# Tuning a minibinder against a NUDIX domain protein

The target was a NUDIX domain-containing protein from Actinomycetes: MSLESEVDRPVTHRRTARVLLIEPGGRVLLFEDSDPSAPGAPTFWITPGGGVDPGETLLAAAVREVAEETGLRLEPSAFRGPLAERTVVHAYSDKVAVQSETYFAAAAPGLEIDPAGLTEDEQLTVIGHRWWSLDELRLTDRPVWPVGLADLVAVADAPAHWPVLLSVAEESTVPTNHFAR

The starting design was a three-helix minibinder of 68 residues: SIYEEPNERMMKLLGIALKVKAPNQPFVEAHAKYAEVAETPDPESEENLEKQEEILEDLEEKIEAILQ

This is the structural model for those sequences.
Amino acid sequence: MSLESEVDRPVTHRRTARVLLIEPGGRVLLFEDSDPSAPGAPTFWITPGGGVDPGETLLAAAVREVAEETGLRLEPSAFRGPLAERTVVHAYSDKVAVQSETYFAAAAPGLEIDPAGLTEDEQLTVIGHRWWSLDELRLTDRPVWPVGLADLVAVADAPAHWPVLLSVAEESTVPTNHFAR
Amino acid sequence: SIYEEPNERMMKLLGIALKVKAPNQPFVEAHAKYAEVAETPDPESEENLEKQEEILEDLEEKIEAILQ
Repeated sequence: MSLESEVDRPVTHRRTARVLLIEPGGRVLLFEDSDPSAPGAPTFWITPGGGVDPGETLLAAAVREVAEETGLRLEPSAFRGPLAERTVVHAYSDKVAVQSETYFAAAAPGLEIDPAGLTEDEQLTVIGHRWWSLDELRLTDRPVWPVGLADLVAVADAPAHWPVLLSVAEESTVPTNHFAR
Repeated sequence: SIYEEPNERMMKLLGIALKVKAPNQPFVEAHAKYAEVAETPDPESEENLEKQEEILEDLEEKIEAILQ
């Protein structure tokens, strides 16, 4: 690695809360998201969640993001975790987001969600949502963030091992030239 | 000698962590603290720059030890 490997896009660093939102049949909710400025890049599937607001705890962020993205107003006591933590690089066509992610789990009461609370930016990039079975997650060739999601869902039933510290990952629509693959 | 910005140092360390393919508890802990400083209203204050420097120095030492 050399000094000439400077990142060619603005870099931000954020703490984020993500939620394994699991319905009674054992499927997990994902949103299909996109990078509109990179039309050749495939879409990706991502867990509910987002950045921590100023003065907000990670748990409070998890509660708020689920309510905003799904319309489900779950009590903080319905969230389990932190179950896992990682650092991830999400490089997009116009920016690089380096995130310290903390994962929680919560039970959805059923399949109905109301995504009307998505932010303006999310409304531009989010295409839809789907409940995924663990078998579908293990077989898919579609990009799913985080990598290894099916195994992470299995950890939600094993709290004695929490938090599981995951390896640093890059999950990008336009990978950085800084990490050449 | 050329001054290297804190973000450039962090991205170099991220690149190393990606290559060694191991669970990286020191990195997870360090970046969480680094992100918290970056989120403050005044990340370039003298106090916050000192915090960033301490985080980066500690992480660099730990990564160097792993590579040995």

The site lay across several target strands and neighboring loops. From helix 1, binder residues M11, L14, A17 and L18 covered a hydrophobic patch that included target V98, V168 and F179. Helix 2 met a more polar surface, where binder H31 hydrogen-bonded to target H13 and binder E39 formed a salt bridge with target R15.

All structures and binding effects described here were computed, not measured in a laboratory. Each mutant carried one substitution in the binder and was compared with the incumbent, the best design up to that point.

## 1. A to G at position 30

Binder A30, in helix 2, had no steady contact with the target. With glycine there, binding probably improved, and the mutant became the incumbent.

G30 made no steady contact either. Elsewhere, binder M11 gained packing against target V11, while binder H31 stopped packing against target H13. Glycine usually destabilizes a helix, but removing the methyl group may have let these helices settle differently.

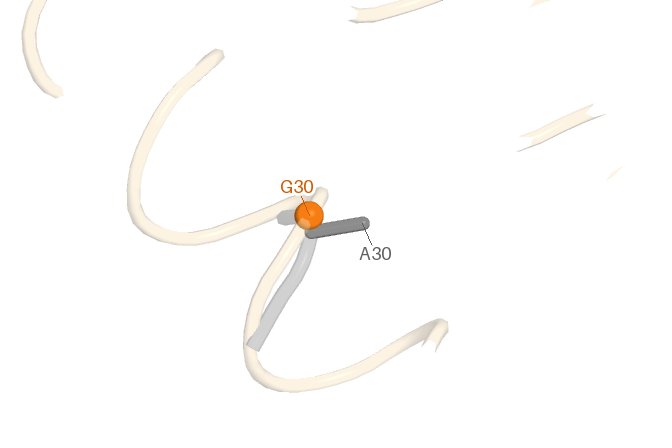
A to G at position 30, with the old side chain gray and the new one orange; target residues, blue in these close-ups, are too distant to appear here. Only one of the repeated predictions is pictured each time, with dashes for its possible hydrogen bonds; some don't hold up in repeat predictions, and the text doesn't count them.

## 2. N to E at position 7

Binder N7, in helix 1, rested against target V11 and hydrogen-bonded to target H13. In silico, the mutant's affinity declined sharply relative to the incumbent, and asparagine was kept.

E7 touched both residues but made no hydrogen bond. This spot may be poorly suited to a longer, negatively charged side chain.

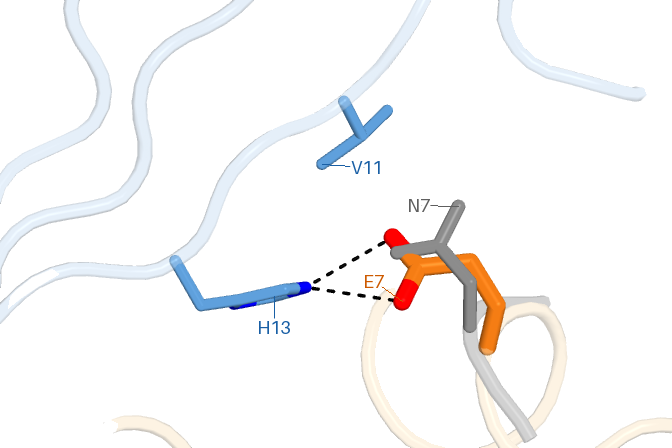
N to E at position 7, with target V11 and H13.

## 3. E to D at position 8

Binder E8, in helix 1, touched target S5 and lay near the like charge of target E6. The prediction was that the mutant bound about as well as the incumbent, and it was not adopted.

D8 lost the contact with S5 and remained close to E6. Shortening the side chain presumably left any repulsion between the two acids unresolved.

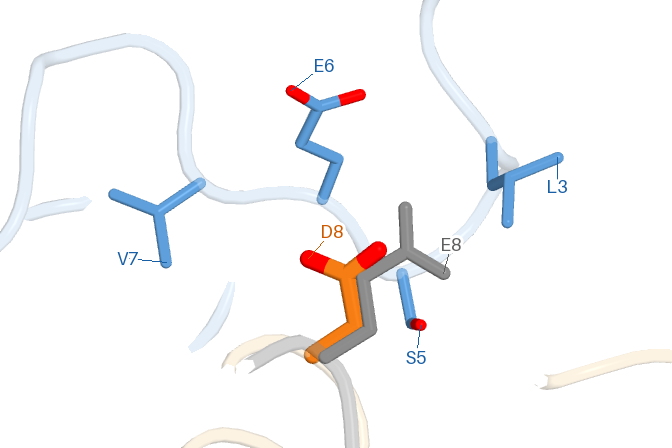
E to D at position 8, with target L3, S5, E6 and V7.

## 4. N to Q at position 24

Binder N24, in helix 2, made no lasting contact with the target. Predicted affinity after the substitution stood above that of the incumbent, so Q24 was carried forward alongside G30.

Q24 lay against target S167 and hydrogen-bonded to the backbone of target V168. Glutamine's extra methylene probably brought the amide within reach of that backbone.

The wider interface also adjusted. Binder M10 gained contact with target H13, binder L14 met target T87, and binder K19 hydrogen-bonded to the backbone of target F179. Binder N7 and F27 lost their respective contacts with target V11 and V168.

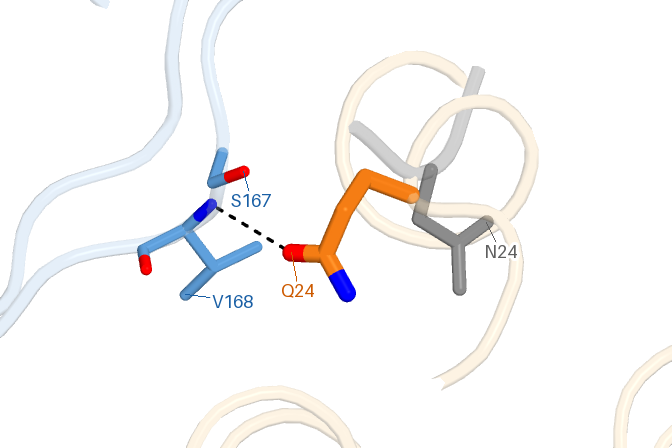
N to Q at position 24, with target S167 and V168.

## 5. V to Y at position 20

Binder V20 sat in a loop, without a stable target contact. The mutant probably bound much less strongly, and the incumbent stayed.

Y20 found no steady partner, the binder shifted on the target, and neighboring K19 lost its packing and hydrogen bond with target F179. Accommodating the large ring may have displaced the end of helix 1.

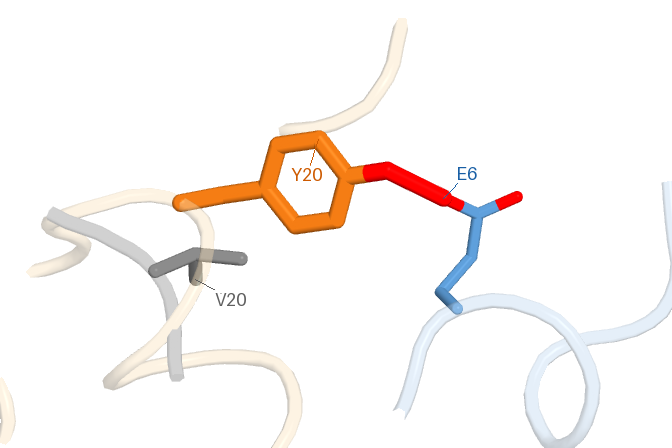
V to Y at position 20, with the two designs overlaid and target E6 drawn.

## 6. A to D at position 38

Binder A38, in helix 2, only grazed target H13. Per the model, binding moved steeply downward, and the substitution was dropped.

The mutant could not be placed reliably on the target, so its contacts were unknown. A carboxylate needs room and either water or polar partners, which the space around this alanine may not have offered.

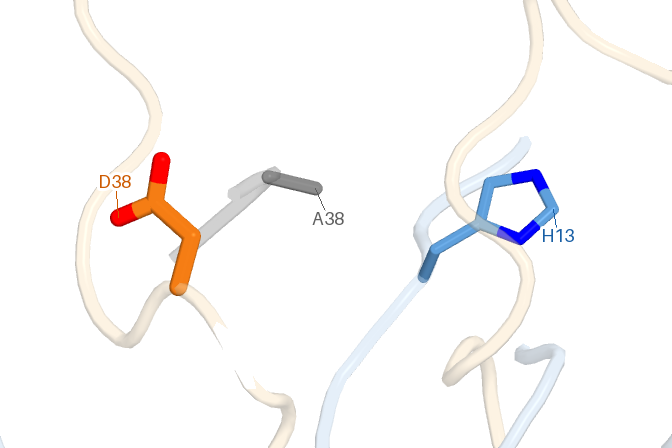
A to D at position 38, overlaid beside target H13.

## 7. A to E at position 65

Binder A65, in helix 3, did not steadily touch the target. Binding probably persisted about unchanged, and alanine was retained.

E65 also stayed out of the interface. Binder N7 regained target V11 and the backbone of binder M11 hydrogen-bonded to target H178, while binder K19 lost its hold on target F179. These gains and losses may have roughly canceled.

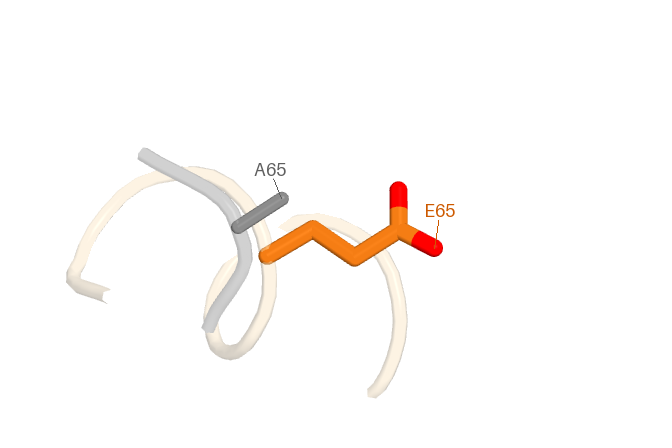
A to E at position 65, with no target residue near enough to draw.

## 8. M to I at position 10

Binder M10, in helix 1, leaned against target H13. In silico, affinity fell far below the incumbent's, so methionine stayed.

No dependable bound arrangement emerged. Methionine is long and flexible, whereas isoleucine branches next to the backbone, so the new residue may have failed to reach the histidine or crowded its own helix.

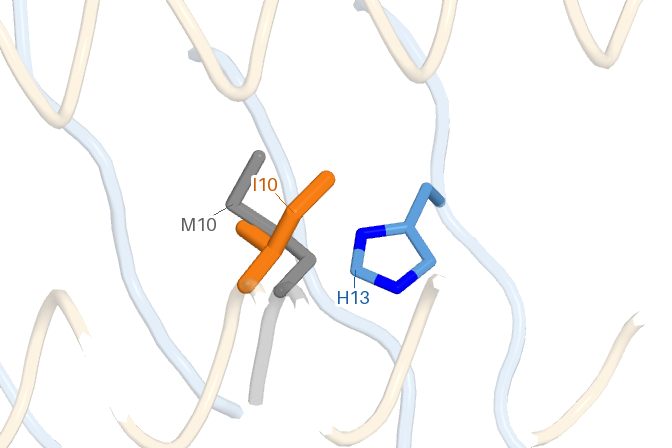
M to I at position 10, overlaid beside target H13.

## 9. N to E at position 7, with Q24 present

In this incumbent, binder N7 touched target H13 without a hydrogen bond. The mutant was predicted to bind far worse and was discarded.

Its position on the target was uncertain. Glutamate had now fared badly whether or not N7 had a hydrogen bond to lose, which points to its charge or length as the likelier problem.

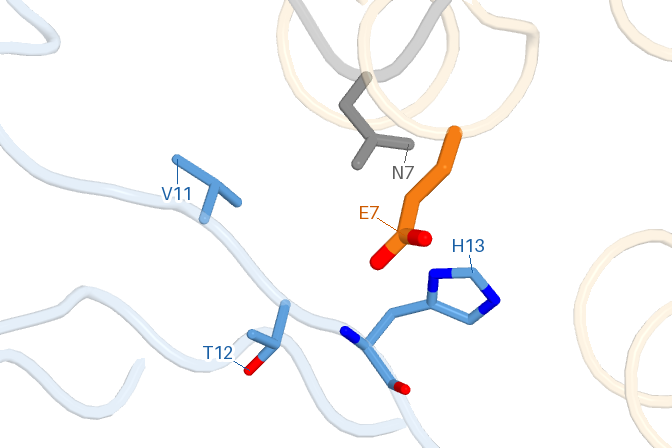
N to E at position 7, with target V11, T12 and H13.

## 10. Y to F at position 3

Binder Y3, in the N-terminal loop, had no regular partner on the target. Computed affinity after the substitution stood far below that of the incumbent, which was kept.

F3 likewise made no steady contact, yet the binder adopted a different pose. The contacts did not explain why losing one hydroxyl group mattered so much.

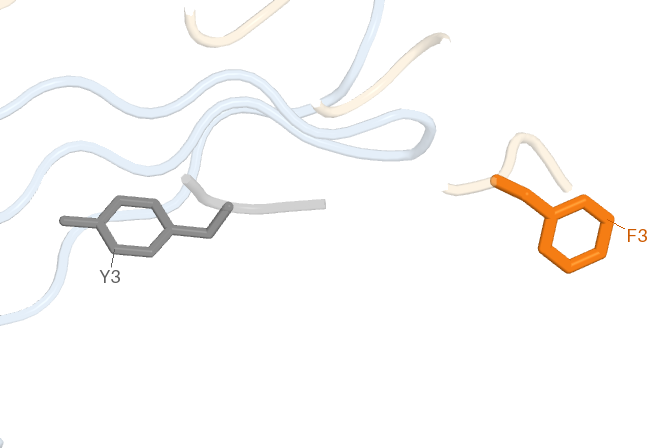
Y to F at position 3, with the designs overlaid and no target residue in range.

## 11. Q to K at position 52

Binder Q52 lay in helix 3, outside the interface. The mutant probably bound far less strongly and was not carried forward.

The complex could not be modeled with confidence. The added positive charge might have disturbed the binder's own helix bundle, but the contacts offered no explanation.

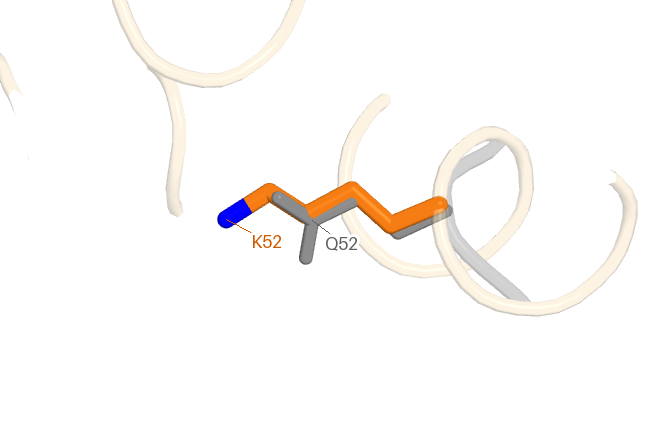
Q to K at position 52, overlaid, with no target residue close enough to show.

## 12. A to I at position 32

Binder A32, in helix 2, lightly brushed target S100. Per the model, binding dropped sharply relative to the incumbent, and alanine remained.

The mutant had no well-defined placement. Position 32 adjoined binder H31, which lay directly on the target's strands, so a bulky branched side chain may have propped the helix away from them.

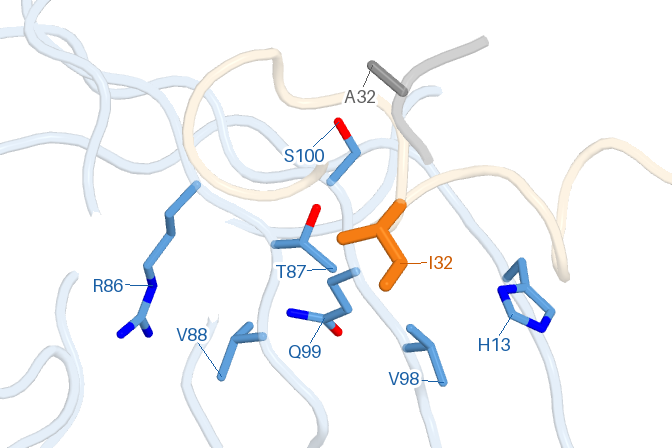
A to I at position 32, overlaid among target residues including H13, R86, T87, V98 and S100.

## 13. G to N at position 15

Binder G15, in helix 1, made only glancing contact with target F179. Binding probably deteriorated, and glycine was kept.

N15 formed a hydrogen bond to the backbone of target H178. However, binder K19 lost its packing and hydrogen bond with target F179, and binder H31 lost its hydrogen bond to target T87. Making room for the new side chain apparently cost more than its bond returned.

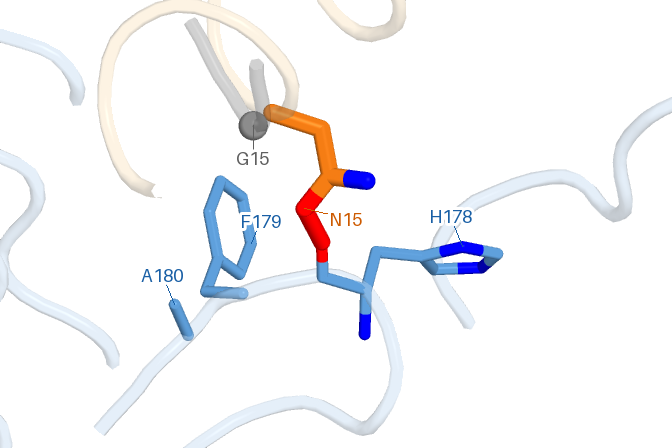
G to N at position 15, with target H178, F179 and A180.

## 14. E to G at position 29

Binder E29, in helix 2, rested on target L165. In silico, the mutant's affinity declined steeply, leaving the incumbent in place.

No reliable complex was obtained. Glycine removed the side chain that had met the leucine, and it also put two glycines in a row at positions 29 and 30, which may have loosened the helix.

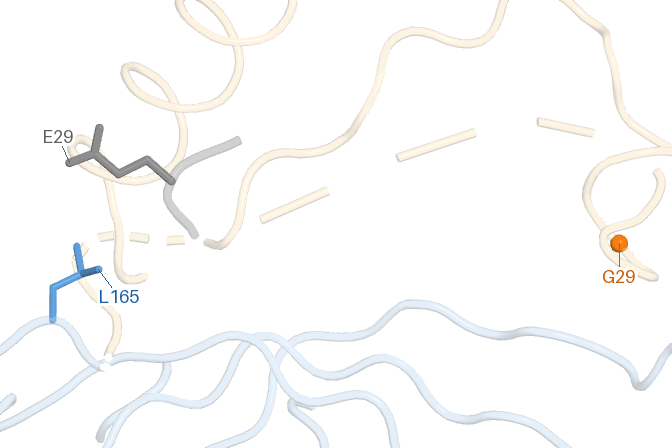
E to G at position 29, overlaid beside target L165.

## 15. E to D at position 8, with Q24 present

Binder E8 now hydrogen-bonded to target H178. The prediction was that the mutant bound much worse, so glutamate stayed.

Its contacts could not be assigned with confidence. The same substitution had been roughly neutral in mutant 3, when E8 had no such bond, and aspartate may have been too short to preserve it. A substitution tolerated in one design therefore deserves rechecking once the interface has changed.

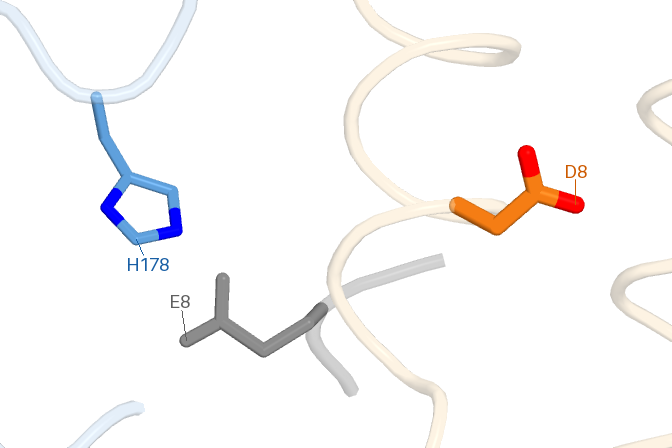
E to D at position 8, overlaid beside target H178.

## 16. Q to F at position 24

Binder Q24 touched target S167 and hydrogen-bonded to the backbone of target V168. Predicted affinity with phenylalanine stood far below the incumbent's, and glutamine was retained.

The mutant found no convincing fit. Phenylalanine's ring is bulky and cannot replace an amide hydrogen bond. Together with the asparagine result, this suggested that the position needed both reach and a polar tip.

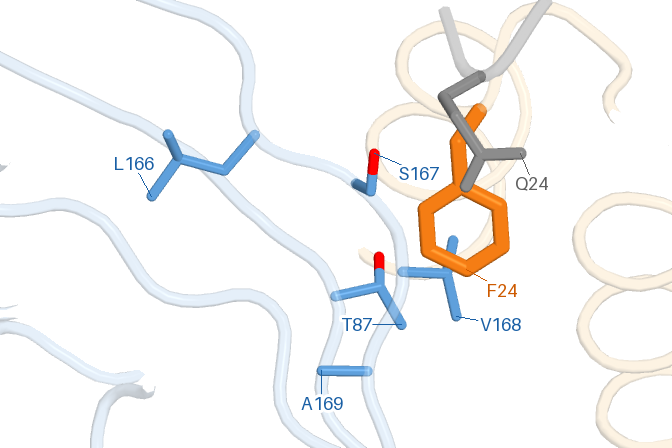
Q to F at position 24, overlaid with target T87, L166, S167, V168 and A169.

## 17. E to D at position 36

Binder E36, in helix 2, lay against target R15. The mutant probably bound much less strongly and was set aside.

Its bound position was unresolved. Since the charge was conserved, shorter reach or aspartate's weaker tendency to form helices was the more plausible cause.

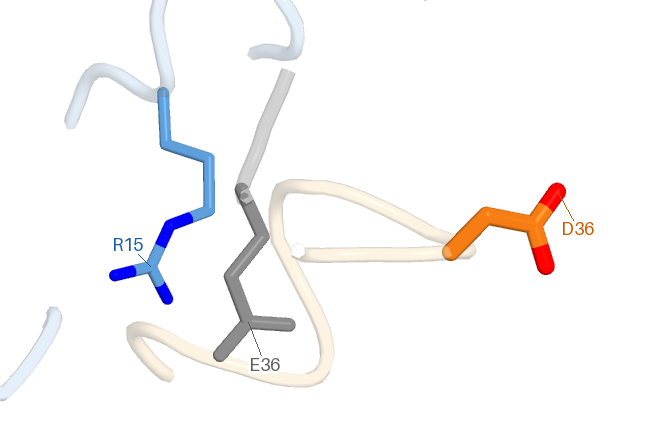
E to D at position 36, overlaid beside target R15.

## The resulting design

The best design was mutant 4, which combined A to G at position 30 with N to Q at position 24: SIYEEPNERMMKLLGIALKVKAPQQPFVEGHAKYAEVAETPDPESEENLEKQEEILEDLEEKIEAILQ

It was predicted to bind far better than the starting design, and its interface was modeled with confidence.

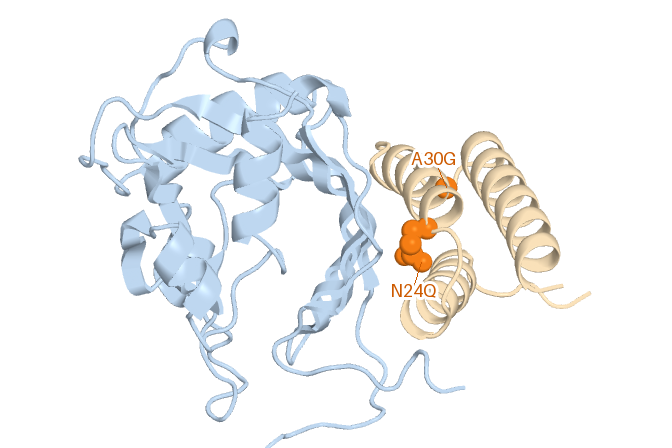
The whole final complex, with the target pale blue, the binder pale orange and the substituted positions 24 and 30 marked by orange spheres.

## What this target wants from a binder

The predictions favored hydrophobic side chains on helix 1, where M11, L14, A17 and L18 covered the surface around target V168 and F179. Binder E8 and K19 added hydrogen bonds to target H178 and the backbone of target F179. Near target H13, neutral N7 and flexible M10 were preferred over the alternatives tried.

On helix 2, the favored design used H31 to hydrogen-bond with target H13 and T87, and the long acidic side chains of E36 and E39 to engage target R15. Binder H31, E39 and the four hydrophobic residues were never varied, so their importance was inferred from contacts alone. Position 24 did best with an amide long enough to reach the backbone of target V168, and small residues were favored at binder positions 15, 30, 32 and 38.

The predictions argued against adding bulk where the helices ran close to the target, introducing acids at binder positions 7 or 38, placing phenylalanine at 24, or trimming the contacting glutamates at 8, 29 and 36. They also favored keeping binder Y3, V20 and Q52, where substitutions sharply weakened modeled binding even though none of the three steadily touched the target.